Student: Which surface of the target does this antibody Fv cover?

Tutor: The target is a bacterial valyl-tRNA synthetase tRNA-binding arm domain-containing protein. The Fv covers its N-terminus, neighboring strands and loops, and a helical face. Structures and binding effects here are computed predictions, not experimental measurements.

Student: The target sequence is: MKPEIKIANVDGKKALVVNGRSLLNKQQVTDQIAALNERMTKQLPAAKAKLNAKDLLAQAEANIDRQIAQAAEVKTELEAVVSQLD

The starting Fv is: VH: EVQLVESGGGLVKPGGSLKLSCAASGFPFSSYDMSWVRQTPEKRLELVAHIDPNGILTYYPDTVKGRFTISRDNAKNTLYLQMSSLKSEDTAMYYCTRDDPLWLIFDYWGQGTTLTVSS VL: DIVMTQSHKFMSTSVGDRVSITCKASQDVDDYLAWYQQRPGQSPKLLIYSTDFIDTGVPDRFTGSGSGTDFTFTISSVQAEDLAVYYCQQSYTLPYTFGGGTKLEIK

In silico complex, binder last:
Amino acid sequence: MKPEIKIANVDGKKALVVNGRSLLNKQQVTDQIAALNERMTKQLPAAKAKLNAKDLLAQAEANIDRQIAQAAEVKTELEAVVSQLD
Amino acid sequence: EVQLVESGGGLVKPGGSLKLSCAASGFPFSSYDMSWVRQTPEKRLELVAHIDPNGILTYYPDTVKGRFTISRDNAKNTLYLQMSSLKSEDTAMYYCTRDDPLWLIFDYWGQGTTLTVSS
Amino acid sequence: DIVMTQSHKFMSTSVGDRVSITCKASQDVDDYLAWYQQRPGQSPKLLIYSTDFIDTGVPDRFTGSGSGTDFTFTISSVQAEDLAVYYCQQSYTLPYTFGGGTKLEIK
Repeated sequence: MKPEIKIANVDGKKALVVNGRSLLNKQQVTDQIAALNERMTKQLPAAKAKLNAKDLLAQAEANIDRQIAQAAEVKTELEAVVSQLD
Repeated sequence: EVQLVESGGGLVKPGGSLKLSCAASGFPFSSYDMSWVRQTPEKRLELVAHIDPNGILTYYPDTVKGRFTISRDNAKNTLYLQMSSLKSEDTAMYYCTRDDPLWLIFDYWGQGTTLTVSS
Repeated sequence: DIVMTQSHKFMSTSVGDRVSITCKASQDVDDYLAWYQQRPGQSPKLLIYSTDFIDTGVPDRFTGSGSGTDFTFTISSVQAEDLAVYYCQQSYTLPYTFGGGTKLEIK
């Protein structure tokens, strides 16, 4: 699942439309970038470290790694557009 | 720690009005979509209102459109649901949810507040 | 509106069993599907999003699979604390809609 993002003009200001259902200004996108970074660097690695090694399946680790990769891709897309917003 | 605390539920007569509140803490409230989701006595879950971080984009299903109004006060970290023209089928537990705009999920839920609409 | 159908309202199982709960969408919802757990007396809790992404802090015995219209939620080895109602939810289009729920009972 990959979020759809578009820049729109709202009341003379550029904002980001996310998935056609959410409207974010520059500060709000900056906050989403920070939340993704926290998820990538702290929350998901901590979850990976807590996996039960006795019964751990490669699928469970791969699932978390896919989540990290998706968060990184979305963070990069948001970072590429954040300077264009008001 | 993300916290969502609903209040304002109660007993009202059909045709009545009631306003729910949800106090949010532990996250940048003004940067998240929020929703009201209700659970009927039959345990069915229904989205009843959705609002974007700026209060510009709102959504209501047809069952409540024109009767319910979602709003937010970002300075007070508070979400509201104004309900009017209440019907017996509006009887439910009402949950405040934080919505993730990227993954389109209800990632945190409050404990709920109960609305009973009865004669 | 997209109708989400969970064909089994109740399922009975024992600790240690593998159990699968199904969810069918009336239209293609791609991978825009989440699973929630509601234990008795508690609020719903997100378990799985985007069909098969296990949320942080969720035990790895919970998995999701499927695509399009047919989705499955699986508990690989049921524990006593898994007594709950499980809901699927689509987010492909507004309004977001939920399945009717499947109550998992532990013998």

Tutor: Numbering runs sequentially along each chain, without an antibody scheme. Binder residues carry VH or VL; all others are the target's. Each step mutates the best design so far, the incumbent, and is compared with it.

Student: VL Asp31 lies against the target's Met1 and hydrogen-bonds to its backbone. What does VL p.Asp31Glu do?

Tutor: Predicted affinity is about the same, so the incumbent stays. The longer acid loses the packing but keeps the hydrogen bond, which may suffice.

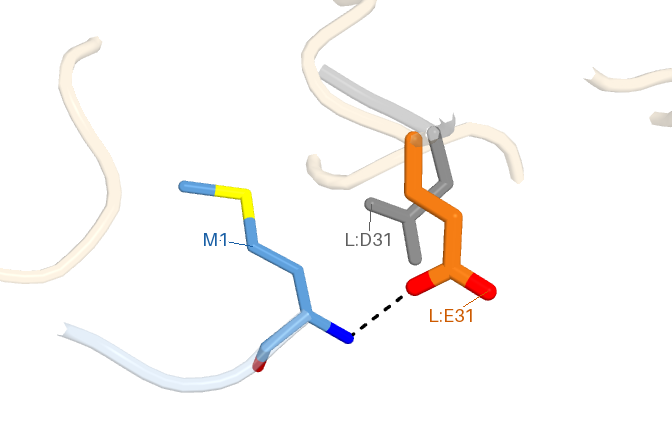
VL p.Asp31Glu beside Met1, with the old side chain gray, the new one orange and target residues blue. Here and below, any dashes link polar atoms that lie close in one sampled model; some don't hold up in repeat predictions, and the text doesn't count them.

Student: VL Phe53 rests on Arg66, Gln67 and Gln70. How about VL p.Phe53His?

Tutor: It comes out behind in the prediction and is dropped. No reliable binding arrangement emerges, so its contacts are unknown. A smaller, more polar ring may cover the carbon stems of those residues less well.

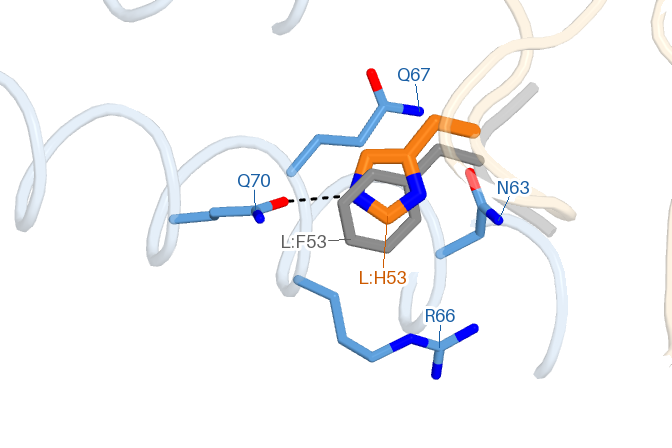
VL p.Phe53His near Arg66, Gln67 and Gln70.

Student: And VH p.Asn54His, where asparagine hydrogen-bonds to Gln28 and the Leu23 backbone?

Tutor: Predicted affinity is lower, so asparagine stays. Histidine keeps the Gln28 bond and contacts Leu23, Asn25 and Gln28, but loses the backbone bond. Its bulkier ring may fit poorly here.

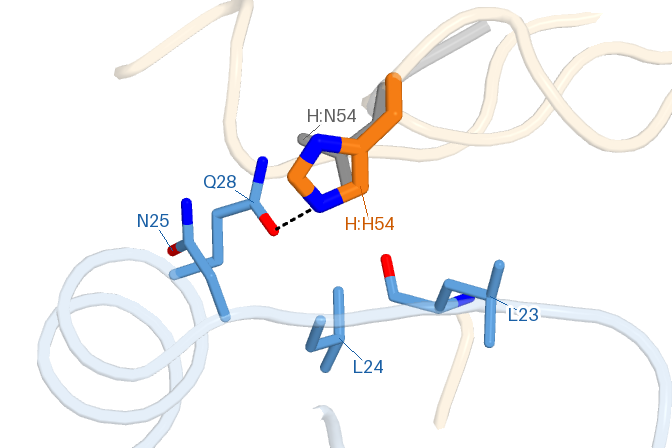
VH p.Asn54His with Leu23, Asn25 and Gln28.

Student: VH Leu104 touches Met1, Asn19 and Arg21. What follows from VH p.Leu104Gln?

Tutor: The calculation has no preference, and leucine is retained. Glutamine still meets Asn19 and Arg21 but leaves Met1, and its loop loses two backbone bonds to Asn19. New contacts elsewhere may compensate.

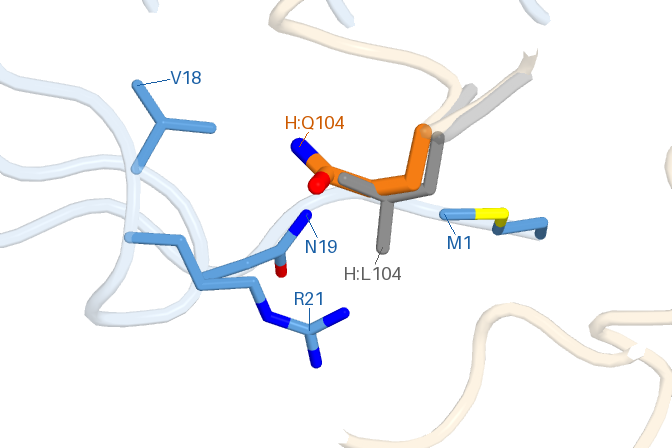
VH p.Leu104Gln among Met1, Asn19 and Arg21.

Student: What about VL p.Thr56Ala? The threonine sits against Gln43 and Leu44.

Tutor: That is predicted to boost binding and gives a new incumbent. Alanine touches only Gln43. It might spare a hydroxyl an awkward burial, but the contacts alone do not explain the gain.

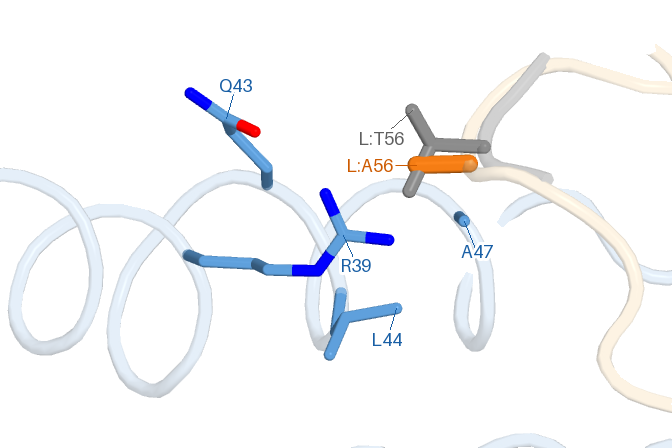
VL p.Thr56Ala facing Gln43 and Leu44.

Student: The next step pairs VL p.Ile54Thr with VL p.Leu94Arg. The isoleucine leans on Asn63 while its backbone bonds to Asn63 and Gln67; the leucine touches Arg21. What happens?

Tutor: Predicted affinity holds steady, and neither is kept. Threonine loses the packing but preserves both bonds, which need no particular side chain. The new arginine still lies against Arg21, perhaps offsetting the repulsion between their charges.

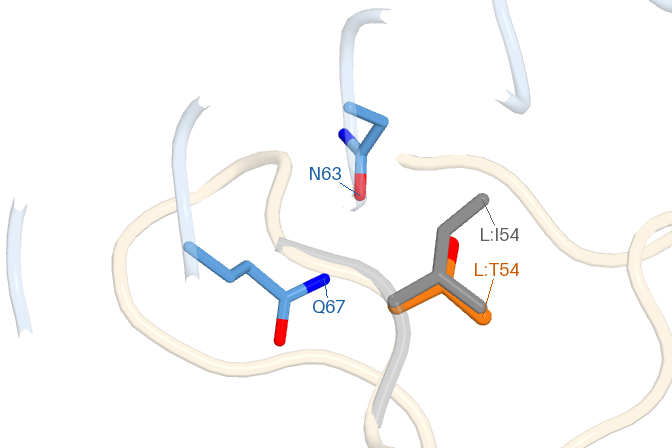
VL p.Ile54Thr beside Asn63 and Gln67.

Student: How do VH p.Ser30Arg, VL p.Leu94Phe and VL p.Tyr96Phe fare together? The serine's backbone bonds to Gln28, and both VL residues contact Arg21.

Tutor: They come out level in the prediction, leaving the incumbent in place. Arginine adds a salt bridge to the target's Asp31 and both phenylalanines touch Arg21, but the VL Ser91 backbone loses its bond to Arg21. Gains and losses may cancel.

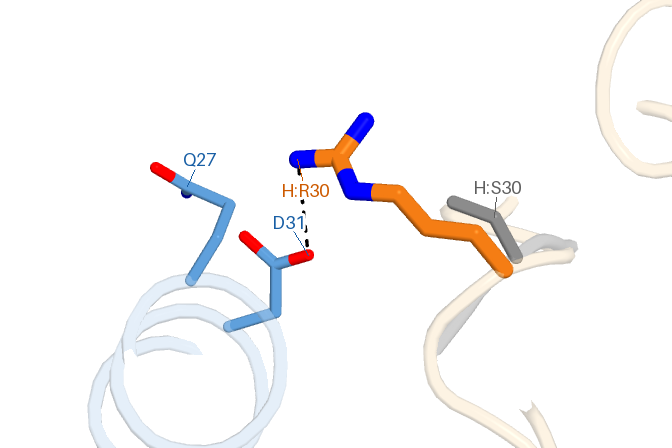
VH p.Ser30Arg near the target's Gln27 and Asp31.

Student: Returning to VL Ile54, with its Asn63 packing and backbone bonds, what does VL p.Ile54Arg do?

Tutor: Predicted affinity decreases, so it is discarded. The bonds survive and the packing goes, but that was also true with threonine. Arginine's length or its charge near Arg66 is a likelier cause, and VL Tyr49 also stops resting on Gln67.

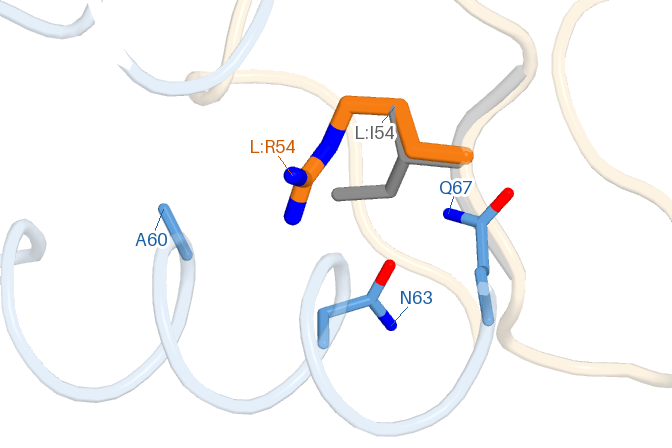
VL p.Ile54Arg with Ala60, Asn63 and Gln67.

Student: VL Ser50 only grazes Met1. And with VL p.Ser50Gly?

Tutor: Predicted binding is essentially unchanged, and serine stays. Glycine grazes Met1 too, suggesting that the hydroxyl contributes little.

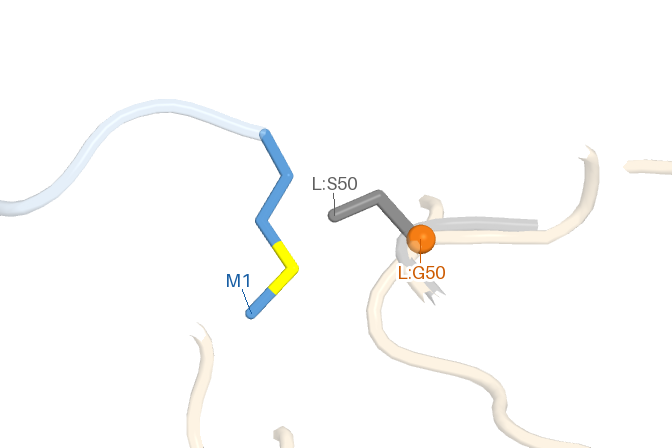
VL p.Ser50Gly next to Met1.

Student: Consider VH p.Leu57Ala, VH p.Leu104Phe and VL p.Ala56Ile. Currently VH Leu57 covers Ser22 and Leu23, VH Leu104 meets Met1 and Asn19, and VL Ala56 touches Gln43.

Tutor: The set is disfavored by the calculation and dropped. Alanine makes no lasting contact, phenylalanine meets Val18, Asn19 and Arg21, and isoleucine reaches Arg39, Gln43 and Leu44. The backbones of VH Pro101 and VH Leu102 lose their bonds to Asn19. These losses may outweigh the added packing, though no single mutation can be blamed.

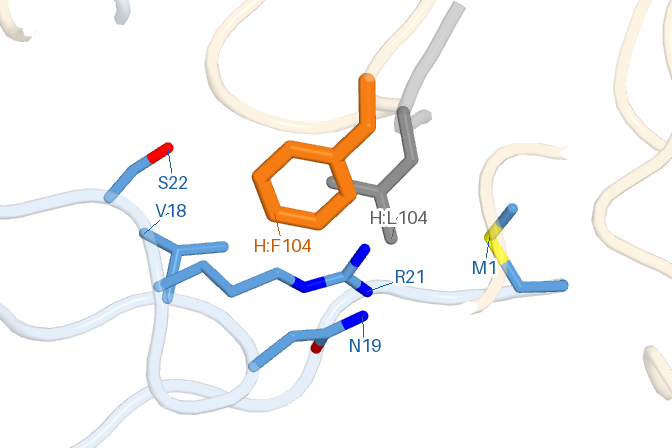
VH p.Leu104Phe among Met1, Val18, Asn19 and Arg21.

Student: VH Tyr32 brushes the target's Gln32 and Ala35. What does VH p.Tyr32Trp bring?

Tutor: Predicted affinity increases, making this the incumbent. Tryptophan touches those residues just as lightly, while VH Trp103 gains a hydrogen bond to Gln70. The larger ring may help position the neighboring loop; its own contacts offer no explanation.

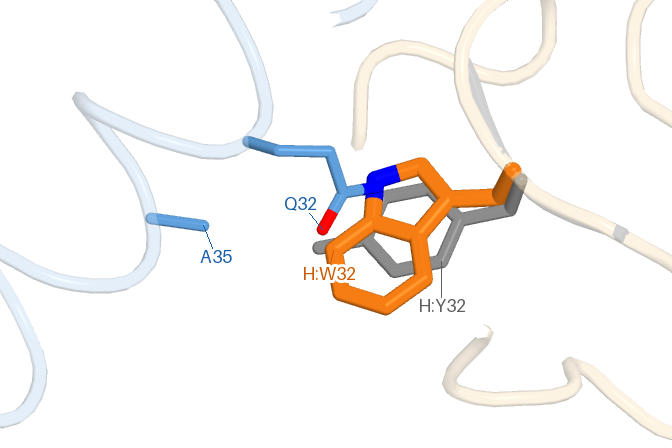
VH p.Tyr32Trp by the target's Gln32 and Ala35.

Student: What about VH p.Leu57Glu with VH p.Pro101Asp? The leucine spans Arg21 to Leu23; the proline touches Gln32 and bonds through its backbone to Asn19.

Tutor: The pair comes out far behind in the prediction and is rejected. Glutamate merely skims Arg21. Aspartate keeps the Asn19 bond and trades Gln32 for a hydrogen bond to Ser22. Losing nonpolar cover on the strand while partly burying charge is plausibly costly.

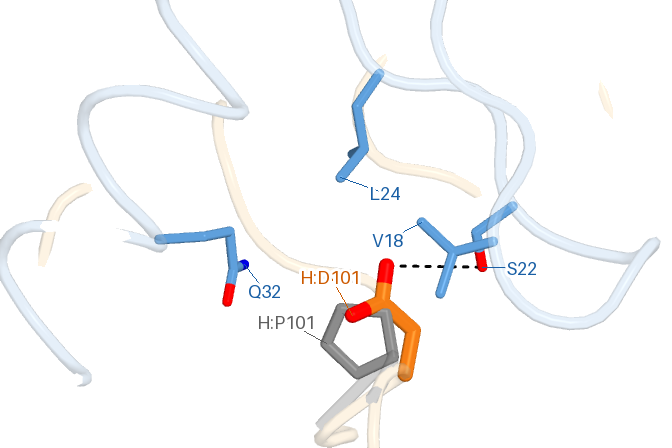
VH p.Pro101Asp with Val18, Ser22, Leu24 and Gln32.

Student: VH Trp103 contacts Met1 and Leu36, and both touches and hydrogen-bonds to Gln70. How does VH p.Trp103Tyr compare?

Tutor: The prediction is a tie, so tryptophan remains. Tyrosine exchanges Met1 and Leu36 for Arg39 and keeps both interactions with Gln70. Either hydrogen-bonding aromatic seems to serve.

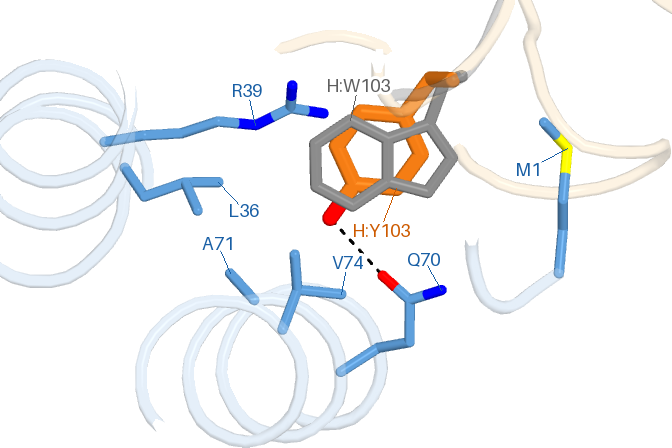
VH p.Trp103Tyr amid Met1, Leu36, Arg39 and Gln70.

Student: Now take VH p.Pro101Ile, VL p.Asp31Glu and VL p.Tyr92Asp. The proline still meets Gln32 and Asn19, the aspartate holds Met1, and the tyrosine's backbone bonds to Arg21.

Tutor: Predicted affinity is higher, and all three enter the incumbent. Isoleucine settles against Val18 and Ser22, keeping the Asn19 bond. Glutamate hardly reaches Met1, and VL Asp92 retains the backbone bond to Arg21. Nonpolar packing on the strand and negative charge near Arg21 could both help. The glutamate was neutral alone earlier, but this step cannot apportion credit.

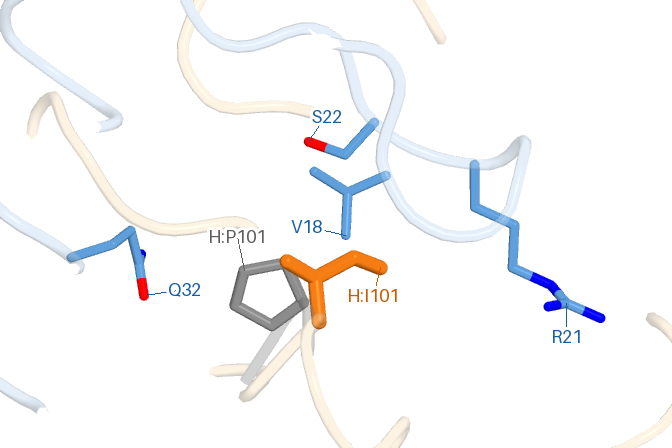
VH p.Pro101Ile with Val18, Ser22 and Gln32.

Student: What of VH p.Asp33Tyr, VL p.Asp52Ser and VL p.Phe53Ala? VH Asp33 hydrogen-bonds to Ser22, VL Asp52 has an Arg66 salt bridge and a backbone bond to Asn63, and VL Phe53 covers Arg66, Gln67 and Gln70.

Tutor: They are predicted to diminish binding greatly, and none is kept. The complex is too uncertain to assign contacts. Removing both the acid and the ring probably undermines the hold on that helix, and tyrosine may crowd Ser22.

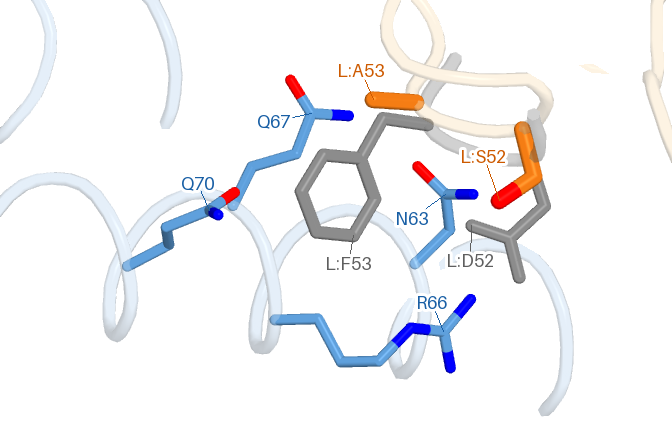
VL p.Phe53Ala and VL p.Asp52Ser along Asn63, Arg66, Gln67 and Gln70.

Student: And VH p.Leu57His, VL p.Tyr49Asp and VL p.Asp52Tyr? The leucine lies on Ser22 and Leu23, the tyrosine hydrogen-bonds to Arg39 and Gln67, and the aspartate pairs with Arg66.

Tutor: Predicted affinity is far lower, so the incumbent stands. Again the Fv cannot be placed reliably. Tyrosine cannot form the salt bridge, and aspartate may be too short to link Arg39 with Gln67, but the three effects are inseparable.

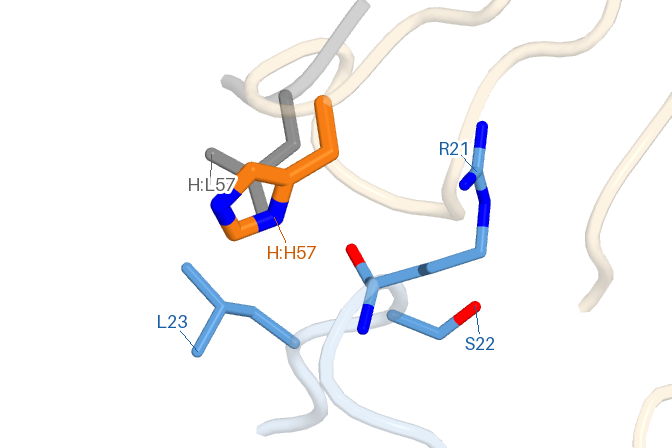
VH p.Leu57His over Arg21, Ser22 and Leu23.

Student: VH Asn54 still bonds to Gln28 and the Leu23 backbone. What does VH p.Asn54Asp do?

Tutor: Predicted affinity hardly moves, and asparagine stays. Aspartate keeps only the Gln28 bond. Since the backbone bond seems dispensable here, histidine's earlier penalty more likely reflects its size or shape.

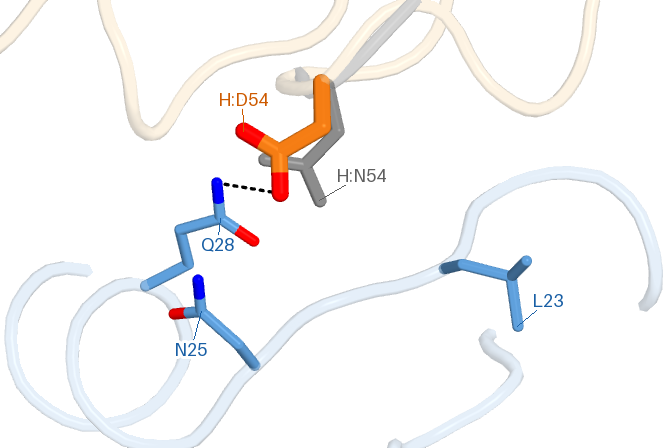
VH p.Asn54Asp near Leu23, Asn25 and Gln28.

Student: How about VH p.Asp52Asn with VL p.Tyr32Ile? The aspartate touches Ser22 and bonds to the Leu23 backbone, while the tyrosine rests on Met1.

Tutor: The pair is favored by the calculation and joins the incumbent. Both new residues preserve those contacts. VH Trp103 gains a bond to the Met1 backbone and VH Leu104 regains Met1, although VH Asn54 loses its Gln28 bond. A neutral amide may be easier to bury, and isoleucine may let Met1 sit closer to the VH loop; either could be responsible.

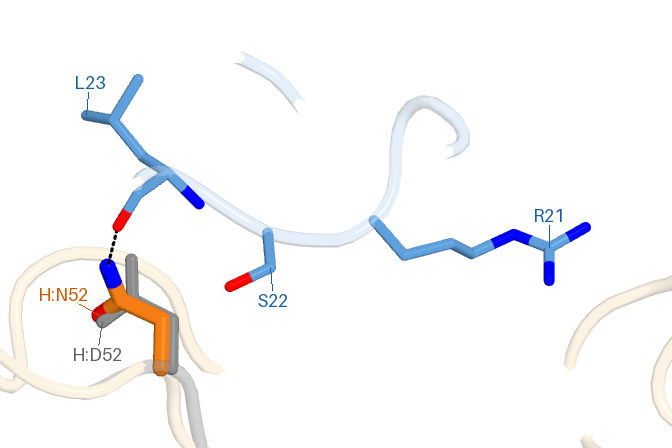
VH p.Asp52Asn beside Arg21, Ser22 and Leu23.

Student: Which design is best overall?

Tutor: This incumbent, which comes out far ahead of the start in the prediction, with a confidently modelled interface. VH carries p.Tyr32Trp, p.Asp52Asn and p.Pro101Ile; VL carries p.Asp31Glu, p.Tyr32Ile, p.Thr56Ala and p.Tyr92Asp.

Its sequence is: VH: EVQLVESGGGLVKPGGSLKLSCAASGFPFSSWDMSWVRQTPEKRLELVAHINPNGILTYYPDTVKGRFTISRDNAKNTLYLQMSSLKSEDTAMYYCTRDDILWLIFDYWGQGTTLTVSS VL: DIVMTQSHKFMSTSVGDRVSITCKASQDVDEILAWYQQRPGQSPKLLIYSTDFIDAGVPDRFTGSGSGTDFTFTISSVQAEDLAVYYCQQSDTLPYTFGGGTKLEIK

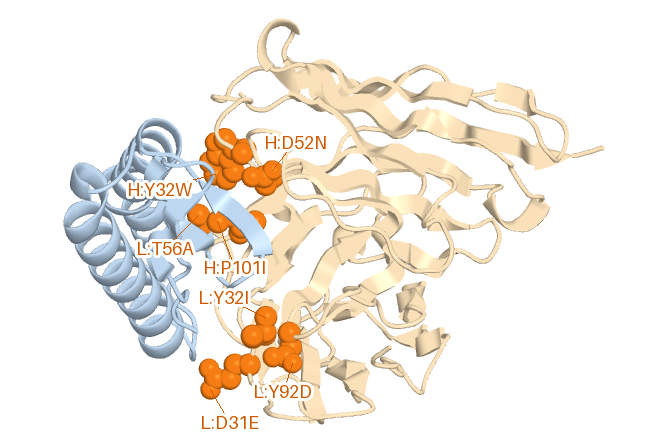
The final complex, with the target pale blue, the binder pale orange and side chains that differ from the start as orange spheres.

Student: So what does this target want from a binder?

Tutor: Along the strands, the predictions favor nonpolar cover from VH Leu57 and VH Ile101, with hydrogen bonds from VH Asp33 and VH Asn52, though the evidence comes from combined mutations. Binder backbone groups hold Asn19 and Arg21. VH Leu102 meets Pro3, Leu36 and Val74, and a hydrogen-bonding aromatic at VH 103 reaches Gln70.

On the helices, they favor keeping the ring of VL Phe53, the acid of VL Asp52 opposite Arg66, and VL Tyr49 bridging Arg39 and Gln67. Single mutations support a small alanine at VL 56 and tryptophan at VH 32.

They disfavor histidine at VL 53 or VH 54, arginine at VL 54, acids at VH 57 and VH 101 together, and combinations that strip away the side chains gripping Arg66 and Gln67.